Q: The target is the methicillin resistance regulatory protein MecI, from Tissierellales.

Target sequence: MRLSNSELNVMEVIWNEKYINERNEIQALEVAKVLEKELGWKRNTTYTVLKKLIDKGAIERYYPNYTIKPLVSKEEIAITETERLIDGIFKGSAINYLSTFLSTKKLSSKDIEEIKKMLDKLDKA

Starting minibinder: MTRDQRSLREIAELLRSAAASLSRAANDGSASPEQMEDALDFADWDLDDAIDIRRRLRRRLRREQ

Modelled complex:
Amino acid sequence: MRLSNSELNVMEVIWNEKYINERNEIQALEVAKVLEKELGWKRNTTYTVLKKLIDKGAIERYYPNYTIKPLVSKEEIAITETERLIDGIFKGSAINYLSTFLSTKKLSSKDIEEIKKMLDKLDKA
Amino acid sequence: MTRDQRSLREIAELLRSAAASLSRAANDGSASPEQMEDALDFADWDLDDAIDIRRRLRRRLRREQ
């Protein structure tokens, strides 16, 4: 499943435990209020994107109060997009993907140290 | 259930949802102007969806005749 940047902006609100209730649900109006405050989106913009997300199966709507629940996790979307990029442009080469990313992204010394720790964990497993 | 029957069901659910939003605000003796405006926003979204589905369904039904 592929999501646009606008759709990801909406999903970031829906995935945020700060806004969801104990049933992992949030009201569409609350999503719209958050995005208006944070990004200046008009409420109709949020509504249009919510409809697209329902059509894609990324969220489910419950009646009657326009309550929504995510059907995909942030991790699932991140994995899918990473795999699509690797399989497509990088022809299935994760090493080529990482090389390109590390060459173009300016990583701090702290970032590099954390990457080294991650690699050490994989080596010991 | 056929695609056209699902469309009819969806229109009915949207209309019930719009009515519920308006009724909640109308029946709340302490509803603020903001709460009433929120109810209108919810109803508008559902009504717009219902109108769109109705238009598409009517076009499909006329093609099938």

A: Every structure here is computed, and each swap's effect is inferred from those predictions rather than measured.

Q: What does D48S, in the binder's second helix, do?

A: It ranks about the same, so the starting design stays as the baseline. Neither version can be placed reliably on MecI, leaving no contacts to compare.

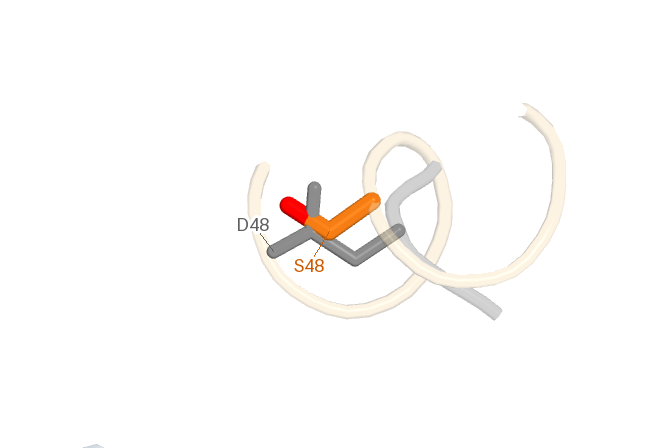
D48S, with no target residue near enough to draw; close-ups show old side chains in gray, new ones in orange and target residues in blue. These views use one predicted model apiece and draw its polar contacts as dashes; the discussion ignores those that don't recur across predictions.

Q: What about S21A in the first helix, with E37R and D46N in the second?

A: This mutant ranks better and becomes the baseline. The binder now has a defined placement, with its Asn46 hydrogen-bonding to MecI's Arg61. Its Ala21 and Arg37 make no consistent contact, though no single swap can take the credit.

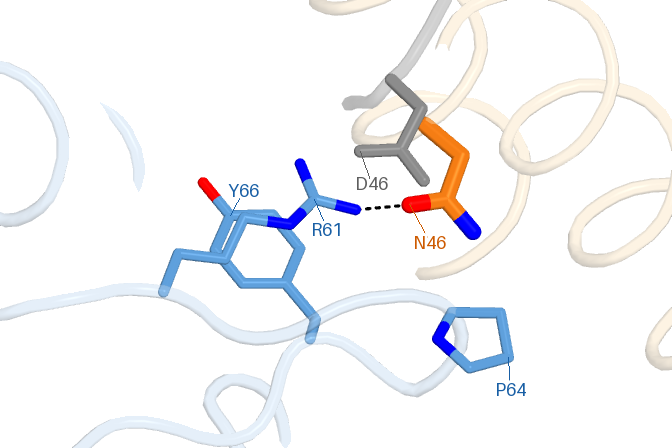
D46N with target Arg61, Pro64 and Tyr66.

Q: And D38E, in the second helix?

A: It is predicted to weaken binding greatly. Binder Asp38 rests against target Leu29 and forms salt bridges with Lys33 and Arg43. Glutamate keeps the charge, yet the placement becomes uncertain, suggesting that its extra length fits poorly.

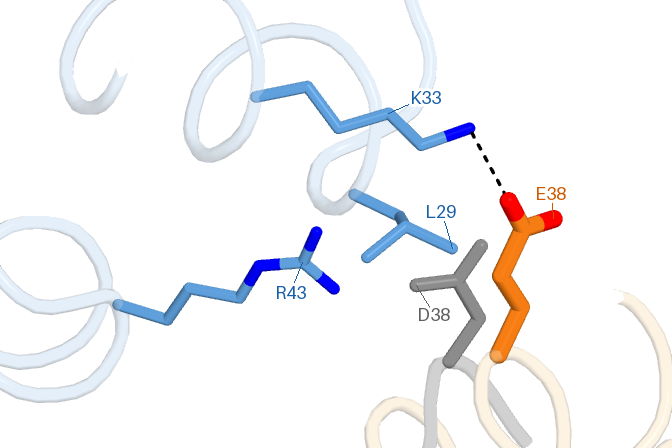
D38E with target Leu29, Lys33 and Arg43.

Q: How does W45E, two turns along, fare?

A: It ranks far worse. Binder Trp45 covers target Ala28, Leu29, Ala32, Arg43, Tyr47 and Tyr66 and hydrogen-bonds to Asn44. With glutamate, no reliable complex emerges, perhaps because a charge suits this largely hydrophobic patch badly.

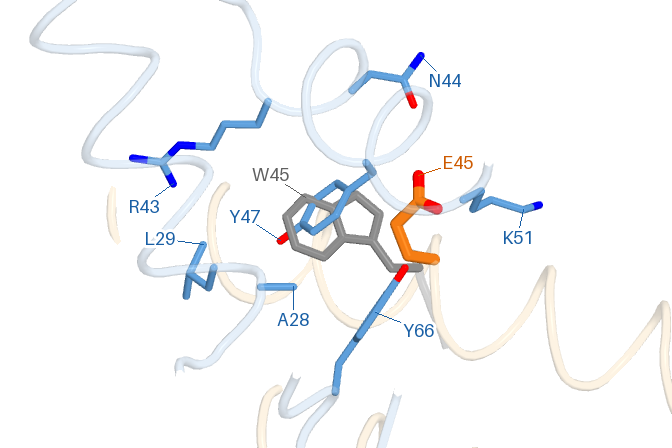
W45E with target residues including Leu29, Tyr47 and Tyr66.

Q: What happens with E13D and D49V, one in each helix?

A: The pair is expected to hurt badly. Binder Glu13 only grazes target Tyr63, whereas Asp49 hydrogen-bonds to target Tyr47 and pairs with Arg61. The mutant has no dependable placement. Losing Asp49's charge is a plausible cause, but that swap is not isolated.

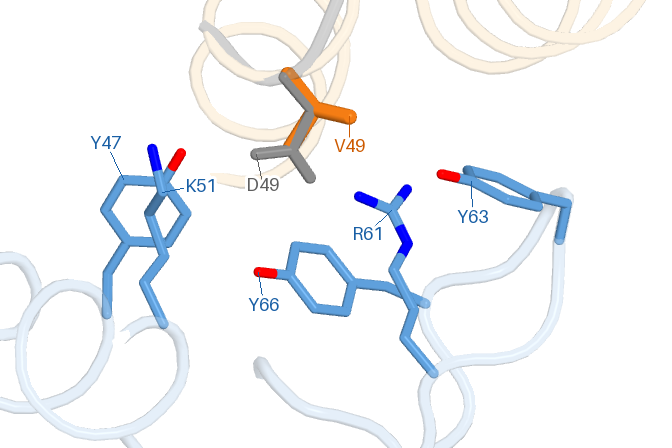
D49V laid onto the earlier design's pose, with target residues including Tyr47 and Arg61.

Q: What about F42L, in the second helix?

A: It is predicted to improve binding and is kept. Binder Phe42 lies against target Asn65 and Tyr66, while leucine retains only Tyr66. The smaller side chain may fit more easily, though the contacts alone do not explain the gain.

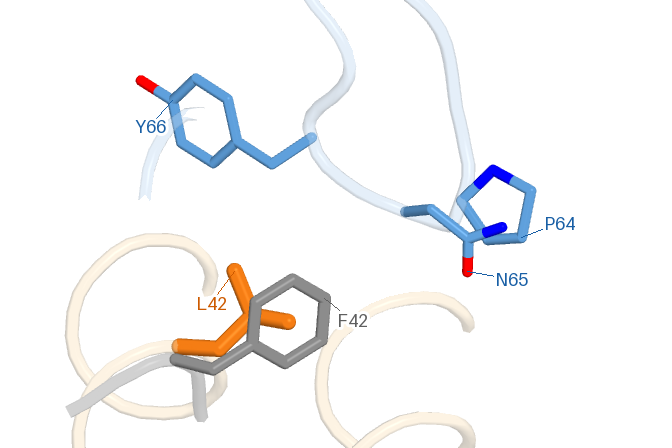
F42L with target Pro64, Asn65 and Tyr66.

Q: Suppose D48S returns, with R54I further along that helix?

A: The mutant is expected to be a stronger binder, and both swaps carry forward. Binder Ser48 touches target Tyr47 just as aspartate does, and neither residue at position 54 steadily engages MecI. The source of the gain is unclear.

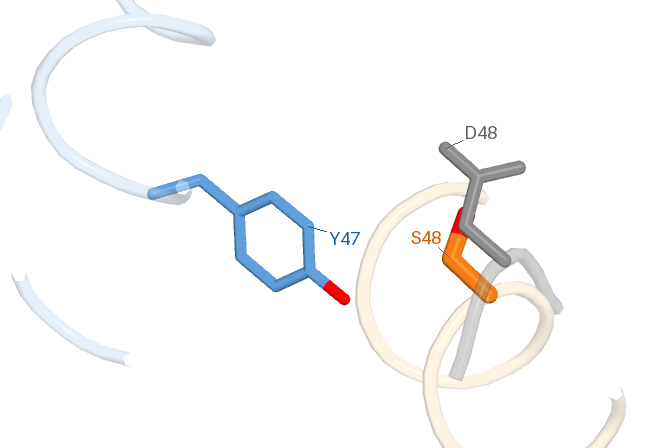
D48S with target Tyr47.

Q: What does W45L do on this baseline?

A: It ranks worse, so tryptophan stays. Leucine still meets target Tyr47 and Tyr66 but gives up Ala28, Leu29, Arg43 and the hydrogen bonds to Asn44 and Tyr47. Binder Asp41 gains a hydrogen bond to Tyr47, while binder Glu13, Arg24 and Ser48 lose contacts. The losses apparently outweigh the gains.

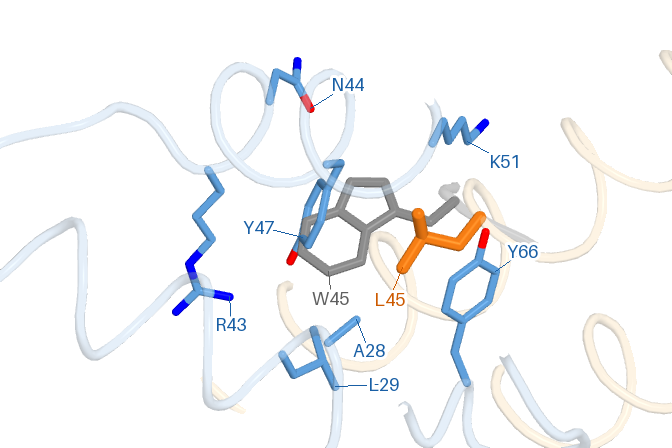
W45L with target residues including Asn44, Tyr47 and Tyr66.

Q: And S17Y, in the first helix?

A: This swap is predicted to strengthen binding and joins the baseline. Binder Ser17 touches target Pro64 and hydrogen-bonds to its backbone; tyrosine instead lies against both Tyr63 and Pro64, whose rings plausibly suit an aromatic partner. Binder Asn46 now bonds to that backbone, although binder Glu10, Glu13 and Arg24 lose contacts.

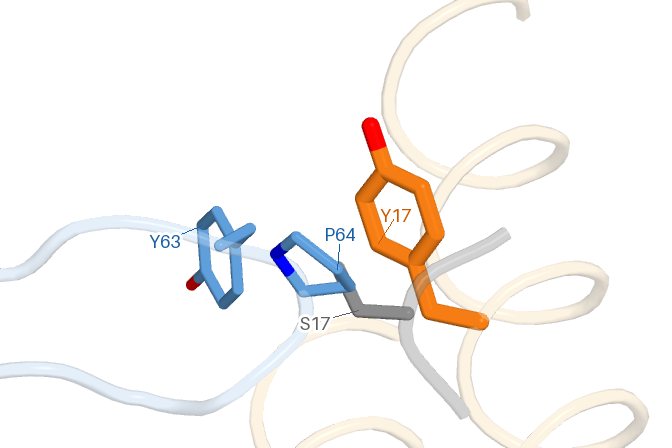
S17Y with target Tyr63 and Pro64.

Q: What if W45L is repeated with binder Tyr17 present?

A: Now it ranks better and is adopted. Leucine again trades tryptophan's broad coverage for target Tyr47 and Tyr66 alone, and binder Asp41 again bonds to Tyr47. This time binder Ser48 gains a hydrogen bond to target Lys51, while Asp49 loses its bond to Tyr47. Only S17Y separates the two backgrounds, so its added packing may make the large ring dispensable.

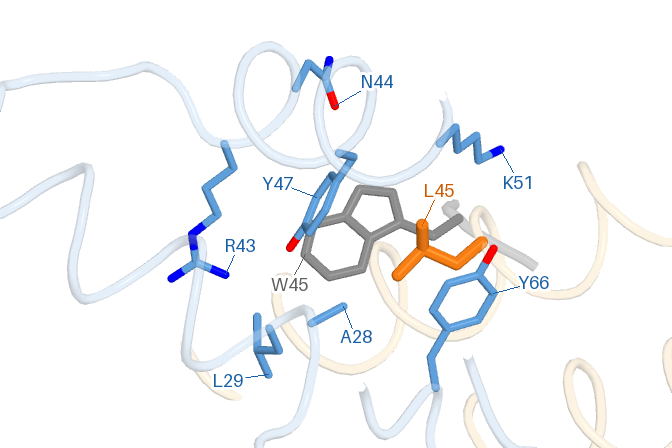
W45L with target residues including Tyr47, Lys51 and Tyr66.

Q: How about L14Q in the first helix, plus L45M and D49E?

A: Together they are predicted to impair binding severely. Binder Gln14 keeps leucine's contact with target Tyr63 and adds a hydrogen bond, and Met45 additionally reaches target Ala28. Glu49 pairs with target Lys51 as well as Arg61, but lacks aspartate's hydrogen bonds to Tyr63 and Tyr66. Binder Asn46 and Ser48 also lose theirs, so a disrupted polar network may be responsible.

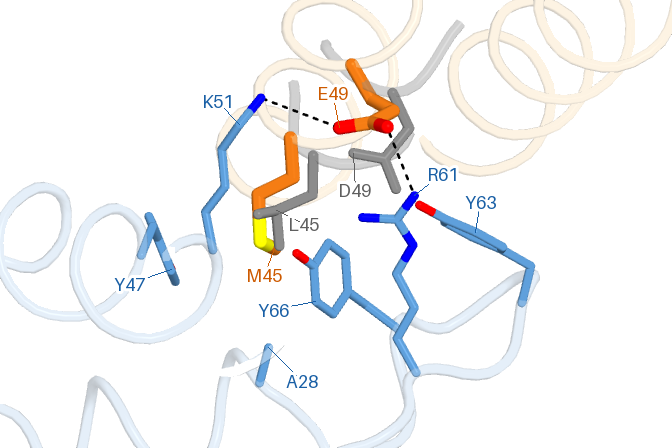
D49E and L45M with target residues including Lys51, Arg61 and Tyr66.

Q: And the neighboring swaps L45N and N46Q?

A: A much weaker binder is expected, with no trustworthy placement. In the baseline, Leu45 sits against target Tyr47 and Tyr66, and Asn46 bonds to the backbone of target Pro64. Making the first polar or lengthening the second could each be costly.

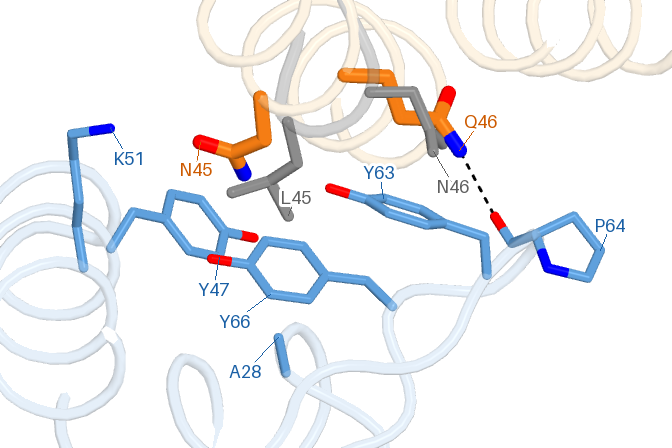
L45N and N46Q with target residues including Tyr47, Pro64 and Tyr66.

Q: What does R24Q, in the first helix, do?

A: The ranking is essentially unchanged, and the baseline stands. Binder Arg24 only brushes target Asn65, and glutamine makes no lasting contact, so little seems to depend on it.

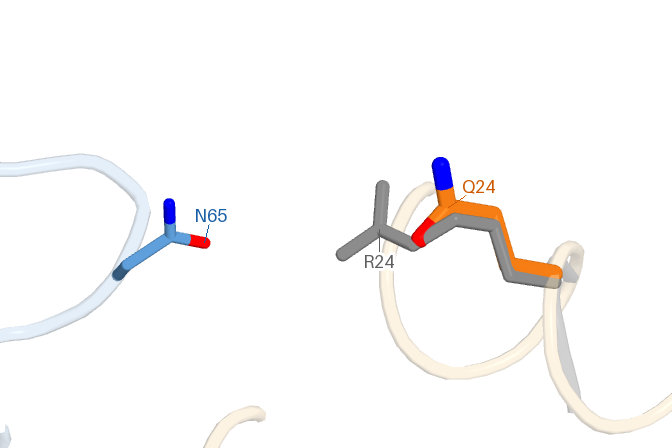
R24Q with target Asn65.

Q: What about L42R with S48A?

A: That mutant ranks far worse. Binder residue 42 leaves target Asn65 to touch Leu29 and hydrogen-bond to Gln27, while Ala48 lacks the hydroxyl that bonds to target Lys51. Despite new contacts elsewhere, binder Tyr17, Asp38 and Asp41 lose interactions, hinting at a shifted interface.

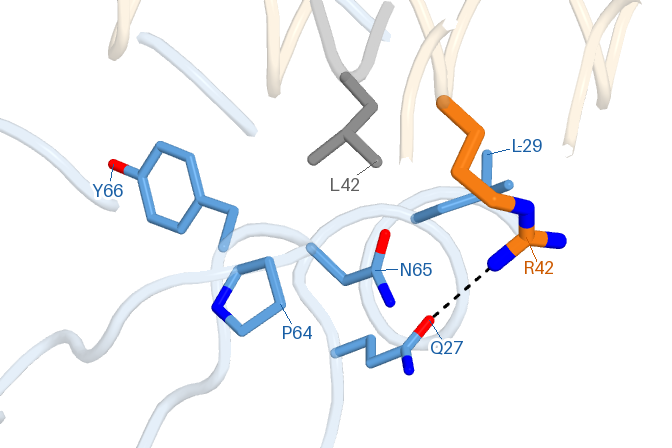
L42R with target residues including Gln27, Leu29 and Asn65.

Q: And L42V alone?

A: It is predicted to weaken binding sharply. Binder Leu42 nestles against target Asn65, whereas valine scarcely reaches Pro64 and Asn65. Since phenylalanine also ranks below leucine, the site seems to prefer an intermediate size. Valine's lower helix propensity may contribute.

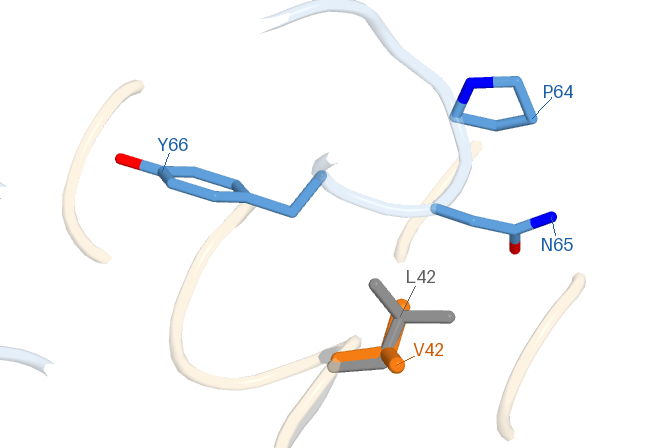
L42V with target Pro64, Asn65 and Tyr66.

Q: How does L14Q fare with E34I and D38N in the second helix?

A: The combination is expected to hurt greatly, and the placement becomes unreliable. In the baseline, Leu14 touches target Tyr63, Glu34 pairs with target Arg43, and Asp38 with both Lys33 and Arg43. Removing both acids probably matters, though their effect cannot be separated from that of L14Q.

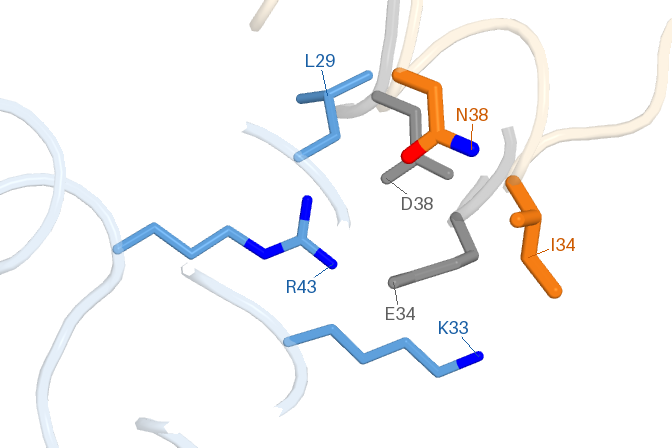
D38N and E34I with target Leu29, Lys33 and Arg43.

Q: Which design ranks best overall?

A: The one carrying S17Y, S21A, E37R, F42L, W45L, D46N, D48S and R54I. It ranks far better than the start, and its interface is predicted with confidence.

Final sequence: MTRDQRSLREIAELLRYAAAALSRAANDGSASPEQMRDALDLADLNLSDAIDIIRRLRRRLRREQ

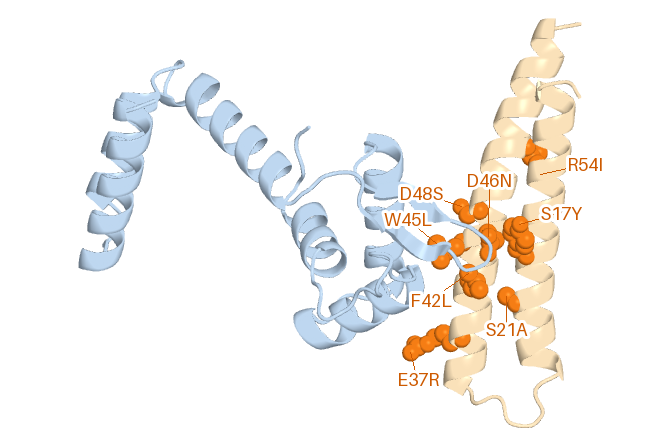
The final complex, with the target pale blue, the binder pale orange and side chains that differ from the start as orange spheres.

Q: So what does MecI want from a binder?

A: The predictions favor acids along the second helix: Glu34, Asp38 and Asp41 facing target Arg43, with Asp38 also reaching Lys33, and Asp49 joining target Arg61, Tyr63 and Tyr66. Among them, binder Leu42 fits against target Asn65, and Leu45 against Tyr47 and Tyr66. The binder's small polar Asn46 and Ser48 supply hydrogen bonds to target Pro64 and Lys51, respectively.

On the first helix, they favor hydrophobic Leu14 and aromatic Tyr17 over the target's Tyr63–Pro64 loop. Leucine outranks tryptophan at binder position 45 only with Tyr17 present.

They argue against lengthening Asp38, shortening Leu42 to valine or putting an acid at position 45. Less certainly, since the evidence comes from combined swaps, they also disfavor neutralizing the interface acids or lengthening Asn46 and Asp49.